Q: The problem here is to cover greasy side chains while also satisfying the charged groups and exposed backbone among them. The target is a maltose acetyltransferase domain-containing protein from Bifidobacterium, and the binder is a 63-residue minibinder.

Target: MVEPTNHPARDEWERMLSGELYVADSPQQQEANMRKRRLVQAINTSEYDAFKERDELFHELFGAFGEGGFVEPPFNCDYGCNTFIGKNFYANMDCIFLDVARITIGDDVVIGAGSVVVKDIPSHSVAVGNPCHVIREITDADREYWEGKAAEYHAWKDSIQ

Starting binder: MTRRERALAEAQALAAETIRERGYASALIYPSNFDPDQLTVLFLDEEGRADDVLFHPWPPAEQ

This is the structural model for those sequences.
Amino acid sequence: MVEPTNHPARDEWERMLSGELYVADSPQQQEANMRKRRLVQAINTSEYDAFKERDELFHELFGAFGEGGFVEPPFNCDYGCNTFIGKNFYANMDCIFLDVARITIGDDVVIGAGSVVVKDIPSHSVAVGNPCHVIREITDADREYWEGKAAEYHAWKDSIQ
Amino acid sequence: MTRRERALAEAQALAAETIRERGYASALIYPSNFDPDQLTVLFLDEEGRADDVLFHPWPPAEQ
Repeated sequence: MVEPTNHPARDEWERMLSGELYVADSPQQQEANMRKRRLVQAINTSEYDAFKERDELFHELFGAFGEGGFVEPPFNCDYGCNTFIGKNFYANMDCIFLDVARITIGDDVVIGAGSVVVKDIPSHSVAVGNPCHVIREITDADREYWEGKAAEYHAWKDSIQ
Repeated sequence: MTRRERALAEAQALAAETIRERGYASALIYPSNFDPDQLTVLFLDEEGRADDVLFHPWPPAEQ
């Protein structure tokens, strides 16, 4: 379902069908863009080890961001608020989410580096590319690998206290 | 014709060709929200969901 603030008005819908330049210039769209720019800037200029702060920023940025999610900066998107993500999400660096239209991402999804996400991604998927597309299903080996990366991080973090 | 008007016309032609060749319902063309040198051409299905994307050059405003 497309939210009213991110859906073109009737006249803009007709212009979109004709291929004319779409300009998102309502006050609501301008506010959403500025909000996104502020959050993305904070994410991409944060300190390397500001993991809790970045997690909070991603939770604020996305329309939904499930437990256990992790996104490697740098990151960018059209709005952020039109992206809804399930549990245990992982995205590698340099991803772009073009969520002018709503994007729904399921549980247990891994996105490869440099991917440009434009459409929904089902649960338990590994997806890559521009445009981002599913290349395979998540296996038990994949889950163990990514869980191991999280465990290595926690062990590292504890060792430097 | 300004450089931006030419770029838009080129993006529109590319979009129309891509819709015809690949069977998309429509395209949304807009200045990138993160790269000032690009137009985003977002291809939509009949339900208005995005399915594909191309980027096209967007030159600086001439003023």

How are the variants judged?

A: Structures and outcomes all come from computation, not experiment. Each variant carries one or more swaps in the binder and is compared with the template, the best design so far.

Q: What's the verdict on Gln12Leu/Asn33Gln?

A: Unfavourable, with weaker predicted binding. Helix residue 12 trades a hydrogen bond to target Gly19's backbone for packing on Met16. Loop residue 33 still bonds to the target's Asn33 and Asp78, but its backbone releases Lys36 and Arg37. The binder shifts, and its Ile29 loses a backbone bond to target Tyr22. Neither swap can be blamed alone.

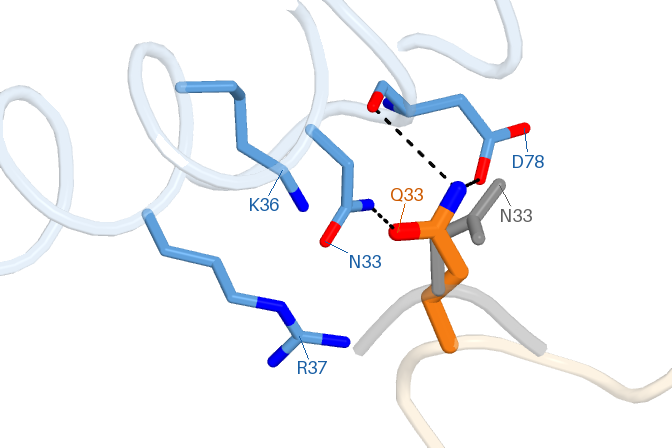
Asn33Gln beside target Asn33, Lys36, Arg37 and Asp78, with the old side chain gray, the new orange and target residues blue. Dashes in these pictures mark polar contacts in a single prediction; a bond that most other predictions lack is treated as absent in the text.

Q: Say what Asn33Gln/Leu44Met does to the interaction with the target.

A: Nothing notable; the modelled interaction holds. Gln33 hydrogen-bonds to target Asn33, Lys36 and Asp78, so a longer amide seems tolerable. On the second strand, Leu44 rested against target Met16, whereas Met44 only grazes Ala101. The template stays.

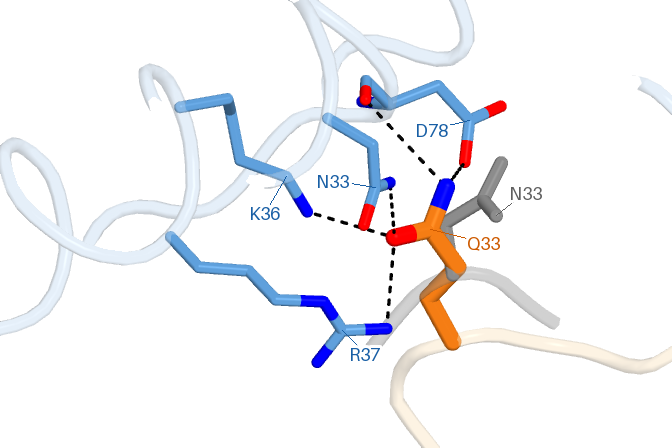
Asn33Gln with target Asn33, Lys36, Arg37 and Asp78.

Q: Is Leu42Met an improvement or a regression?

A: Neither; predicted binding is on par. This second-strand residue keeps target Val118 and also reaches Leu98. Either greasy side chain appears adequate, and Leu42 remains.

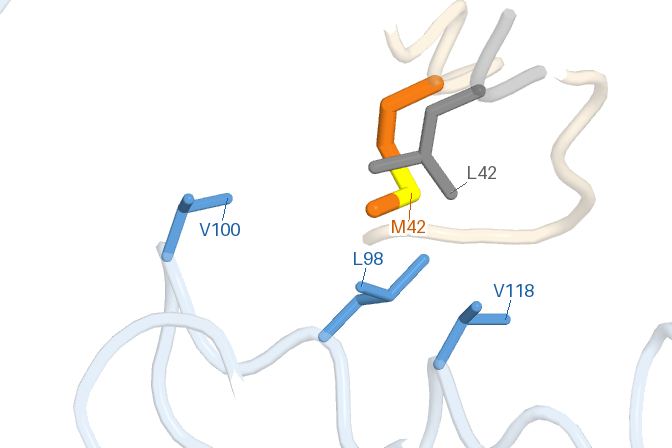
Leu42Met with target Leu98, Val100 and Val118.

Q: What's the verdict on Asp51Pro?

A: Unfavourable; predicted binding weakens. Asp51, on the third strand, forms a salt bridge with target Lys119, which uncharged proline merely brushes. Binder Asn33 also loses hydrogen bonds to target Asn33, Lys36 and Arg37, so the cost may extend beyond the charge pair.

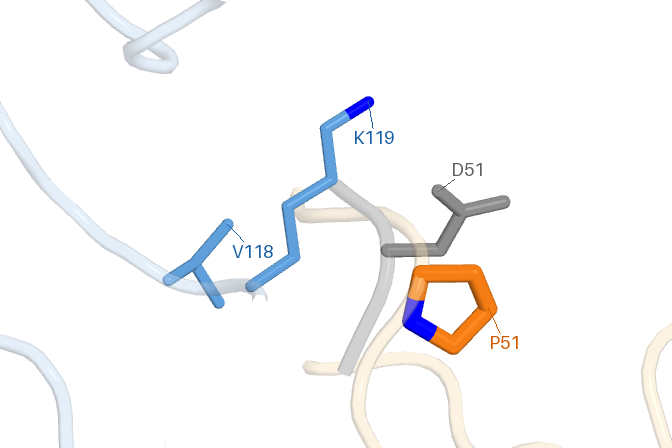
Asp51Pro with target Val118 and Lys119.

Q: What does Asn33Arg/Val53Glu do to the interaction?

A: It loosens it severely in the prediction, leaving no reliable pose. Arg33 would bring positive charge near target Lys36 and Arg37, while Glu53 would put a carboxylate where valine covers Leu98 and Val118. Either could be responsible.

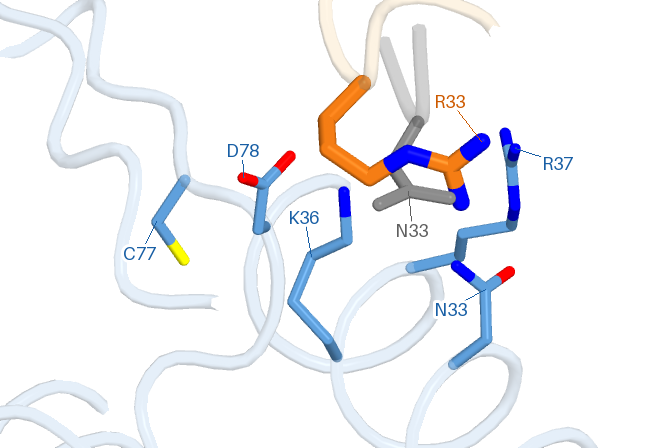
Asn33Arg, laid onto the template's pose, with target Asn33, Lys36, Arg37 and Asp78.

Q: Is Asp51Glu/Val53Phe an improvement or a regression?

A: An improvement in predicted binding, and it becomes the template. Third-strand Val53 touches target Leu98 and Val118; phenylalanine keeps both and adds Val116, Asn130 and Pro131. Glu51 loses the salt bridge to target Lys119, while binder Arg49 gains one with target Asp120. The ring's wider coverage of a largely nonpolar patch is the likeliest explanation, though the swaps aren't separated.

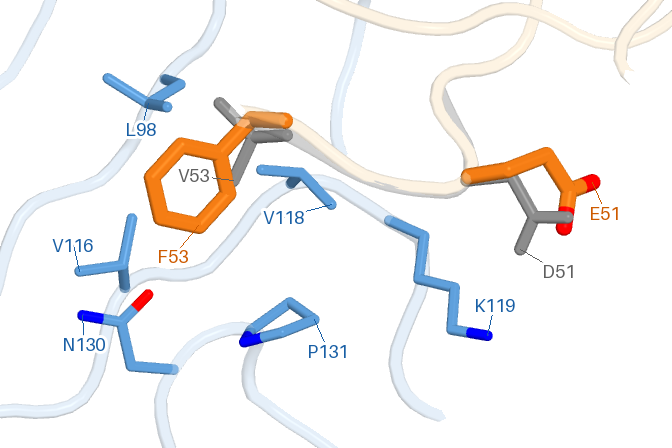
Val53Phe and Asp51Glu with target Leu98, Val116, Val118, Lys119, Asn130 and Pro131.

Q: What's the verdict on Asn33Pro?

A: Unfavourable, with weaker computed binding. Proline keeps the backbone bonds to target Lys36 and Arg37 and still leans on Asp78, but has no amide side chain to bond with target Asn33 and Asp78. That suggests those polar links matter.

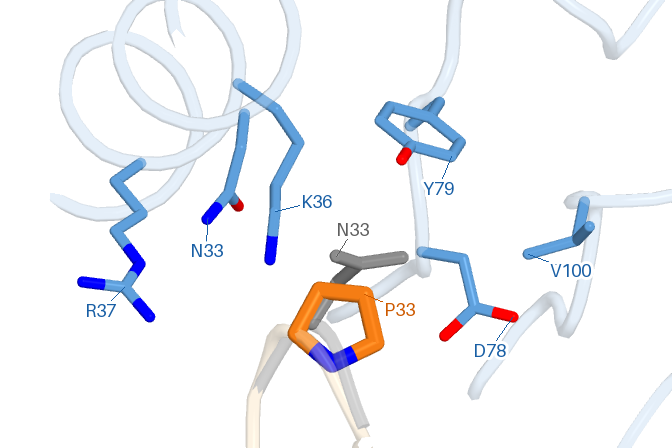
Asn33Pro with target Asn33, Lys36, Arg37 and Asp78.

Q: Say what Tyr30Trp/Phe34Trp does to the interaction.

A: It is predicted to loosen it drastically, and no dependable pose emerges. First-strand Tyr30 lies against target Tyr22 and Val100 and hydrogen-bonds to Asp78. Loop residue Phe34 nestles against target Asn76, Ile96 and Leu98. One or both tryptophans may be too bulky, and Tyr30's hydroxyl is gone too.

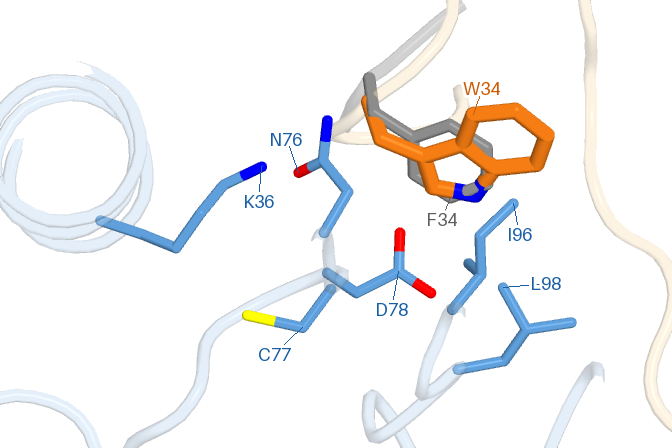
Phe34Trp with target Asn76, Asp78, Ile96 and Leu98.

Q: Is Ala25Met/Leu28Pro an improvement or a regression?

A: A predicted regression. Both sit on the first strand. Residue 25 makes no lasting target contact before or after, and residue 28 touches target Met16 either way. The contacts don't explain the loss, though proline often suits strands poorly.

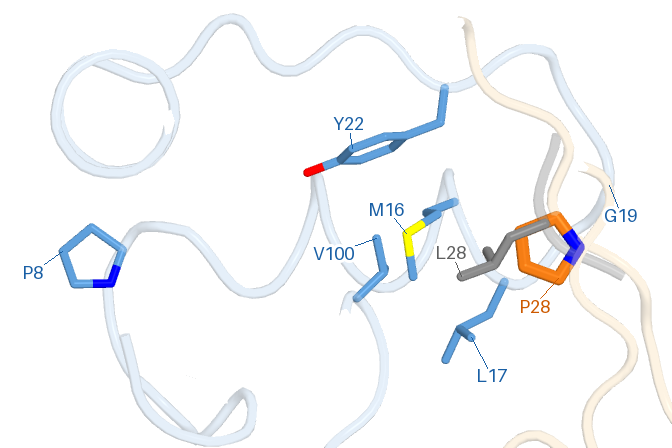
Leu28Pro with target Met16, Tyr22 and Val100.

Q: What's the verdict on Gln12Asn/Arg49His?

A: Unfavourable; modelled binding is weaker. Gln12 only skims target Gly19 and Glu20 in this template, and Asn12 settles against Gly19. In the loop, His49 gives up arginine's salt bridge to target Asp120, a plausible but unproven cause.

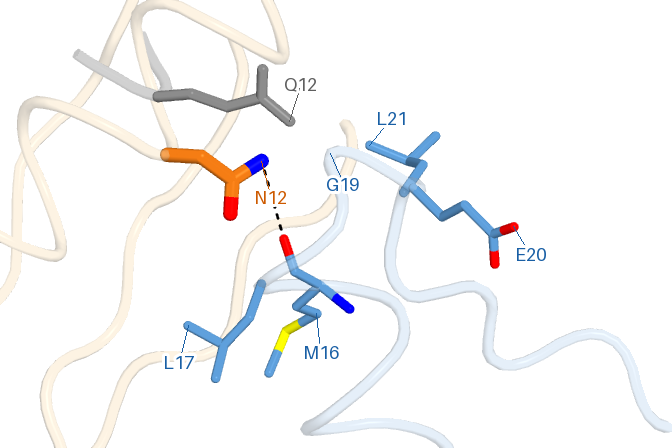
Gln12Asn with target Gly19, Glu20 and Leu21.

Q: What does Ile29Leu/Phe34Asn do to the interaction?

A: It loosens the predicted interaction. Residue 29 keeps its backbone bond to target Tyr22. Asn34 still meets target Asn76 and Ile96 but no longer Leu98, and binder Asn33 loses its bond to target Lys36. A small polar group probably covers this greasy spot poorly, although Leu29 may contribute.

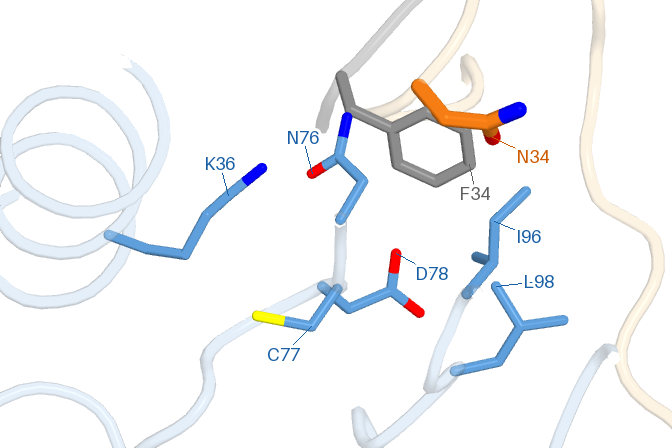
Phe34Asn with target Asn76, Ile96 and Leu98.

Q: Is Leu44Phe an improvement or a regression?

A: A predicted improvement, carried forward as the new template. Leu44 by now packs against target Trp13, and phenylalanine spans both Trp13 and Leu17 on that helix. The broader ring presumably buries more nonpolar surface. Elsewhere, binder Glu51 pairs with target Lys119 and binder Asp52 meets target Pro131, while Arg49's bridge to target Asp120 disappears, so that bridge seems dispensable here.

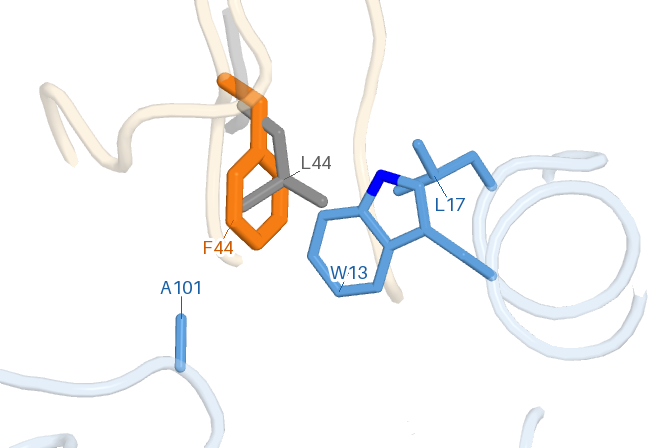
Leu44Phe with target Trp13, Leu17 and Ala101.

Q: What's the verdict on Asn33Gly/Phe53Val?

A: Unfavourable, with weaker binding expected. Glycine retains only the backbone bond to target Lys36, losing target Asn33 and Asp78. Valine withdraws from target Val116, Asn130 and Pro131. Both losses fit earlier variants, but their shares are unknown.

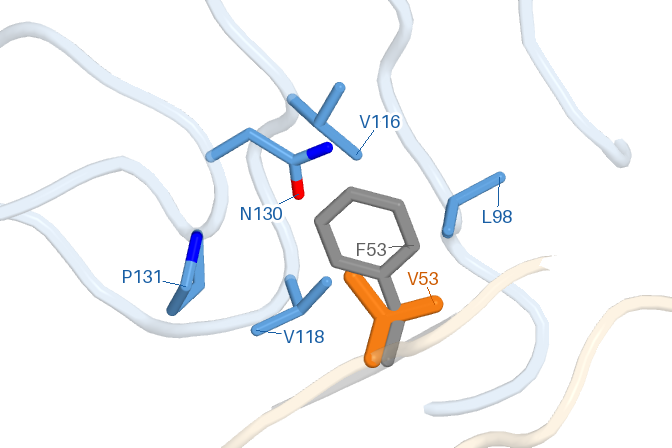
Phe53Val with target Leu98, Val116, Val118, Asn130 and Pro131.

Q: Say what Leu8Trp/Asp52Ile does to the interaction.

A: It loosens it sharply in the model, which finds no trustworthy pose. In the template, helix residue Leu8 packs against target Leu21, and third-strand Asp52 against target Pro131. Tryptophan may crowd the first contact, but the cause is unresolved.

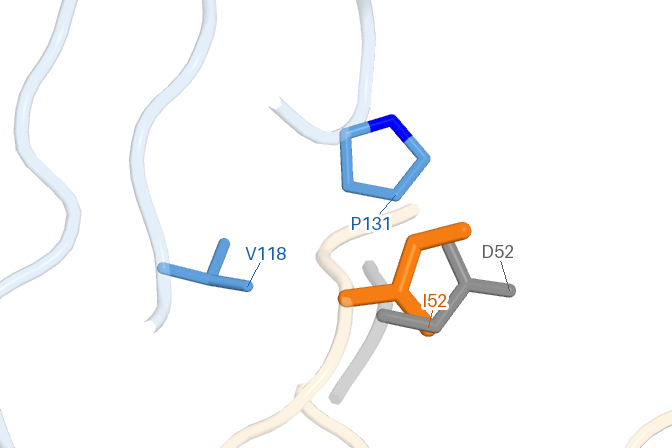
Asp52Ile, laid onto the template's pose, with target Val118 and Pro131.

Q: Is Ile29Glu/Ser32Gln an improvement or a regression?

A: A large predicted regression, with no convincing pose. Ile29 makes the backbone bond to target Tyr22, while loop residue Ser32 hardly reaches target Arg37. Glutamate might unsettle the strand or be repelled by target Glu20, though Gln32 can't be excluded.

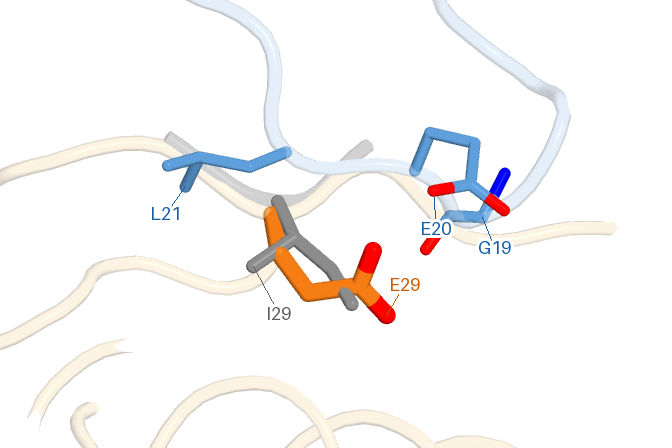
Ile29Glu, laid onto the template's pose, with target Gly19, Glu20 and Leu21.

Q: What's the verdict on Ile29Gln?

A: Unfavourable; predicted binding drops. The backbone bond to target Tyr22 survives, so the contacts offer no explanation. Isoleucine's beta-branched shape may steady the strand, which would fit the leucine and glutamate variants too.

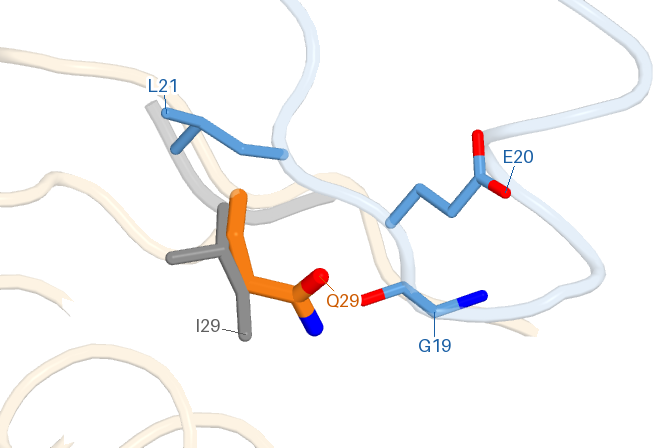
Ile29Gln with target Gly19, Glu20 and Leu21.

Q: Which design comes out best?

A: The one carrying Leu44Phe/Asp51Glu/Val53Phe. It is predicted to bind far better than the start, with a confidently modelled interface.

Final binder: MTRRERALAEAQALAAETIRERGYASALIYPSNFDPDQLTVLFFDEEGRAEDFLFHPWPPAEQ

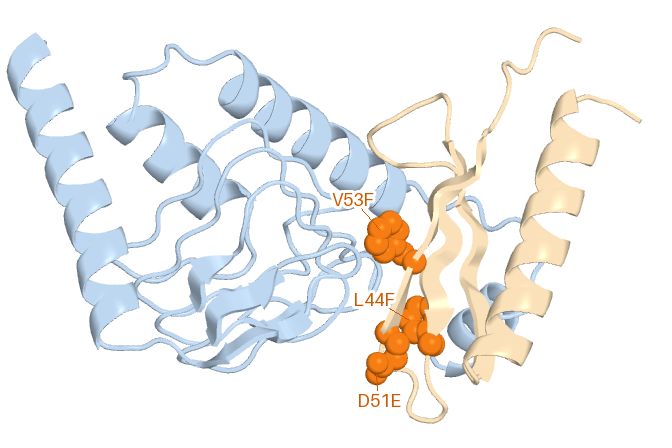
The final complex, with the target pale blue, the binder pale orange and the changed side chains as orange spheres.

Q: What does this target want from a binder?

A: The predictions favour broad nonpolar coverage alongside a few precise hydrogen bonds. Phenylalanine suits binder position 44, against target Trp13 and Leu17; position 53, over the patch around target Val116, Val118 and Pro131; and position 34, against target Ile96 and Leu98. Leucine or methionine serves at 42.

For the polar groups, they favour binder Tyr30 and an amide at 33, both bonding to target Asp78, and an acid at 51 near target Lys119. Isoleucine is preferred at 29, where the backbone pairs with target Tyr22.

They disfavour proline at binder positions 33 and 51 and glutamine at 29. With less certainty, because those swaps came in pairs, they also argue against proline at 28, glutamate at 29 or 53, arginine or glycine at 33, asparagine at 34, and tryptophan at 8, 30 or 34.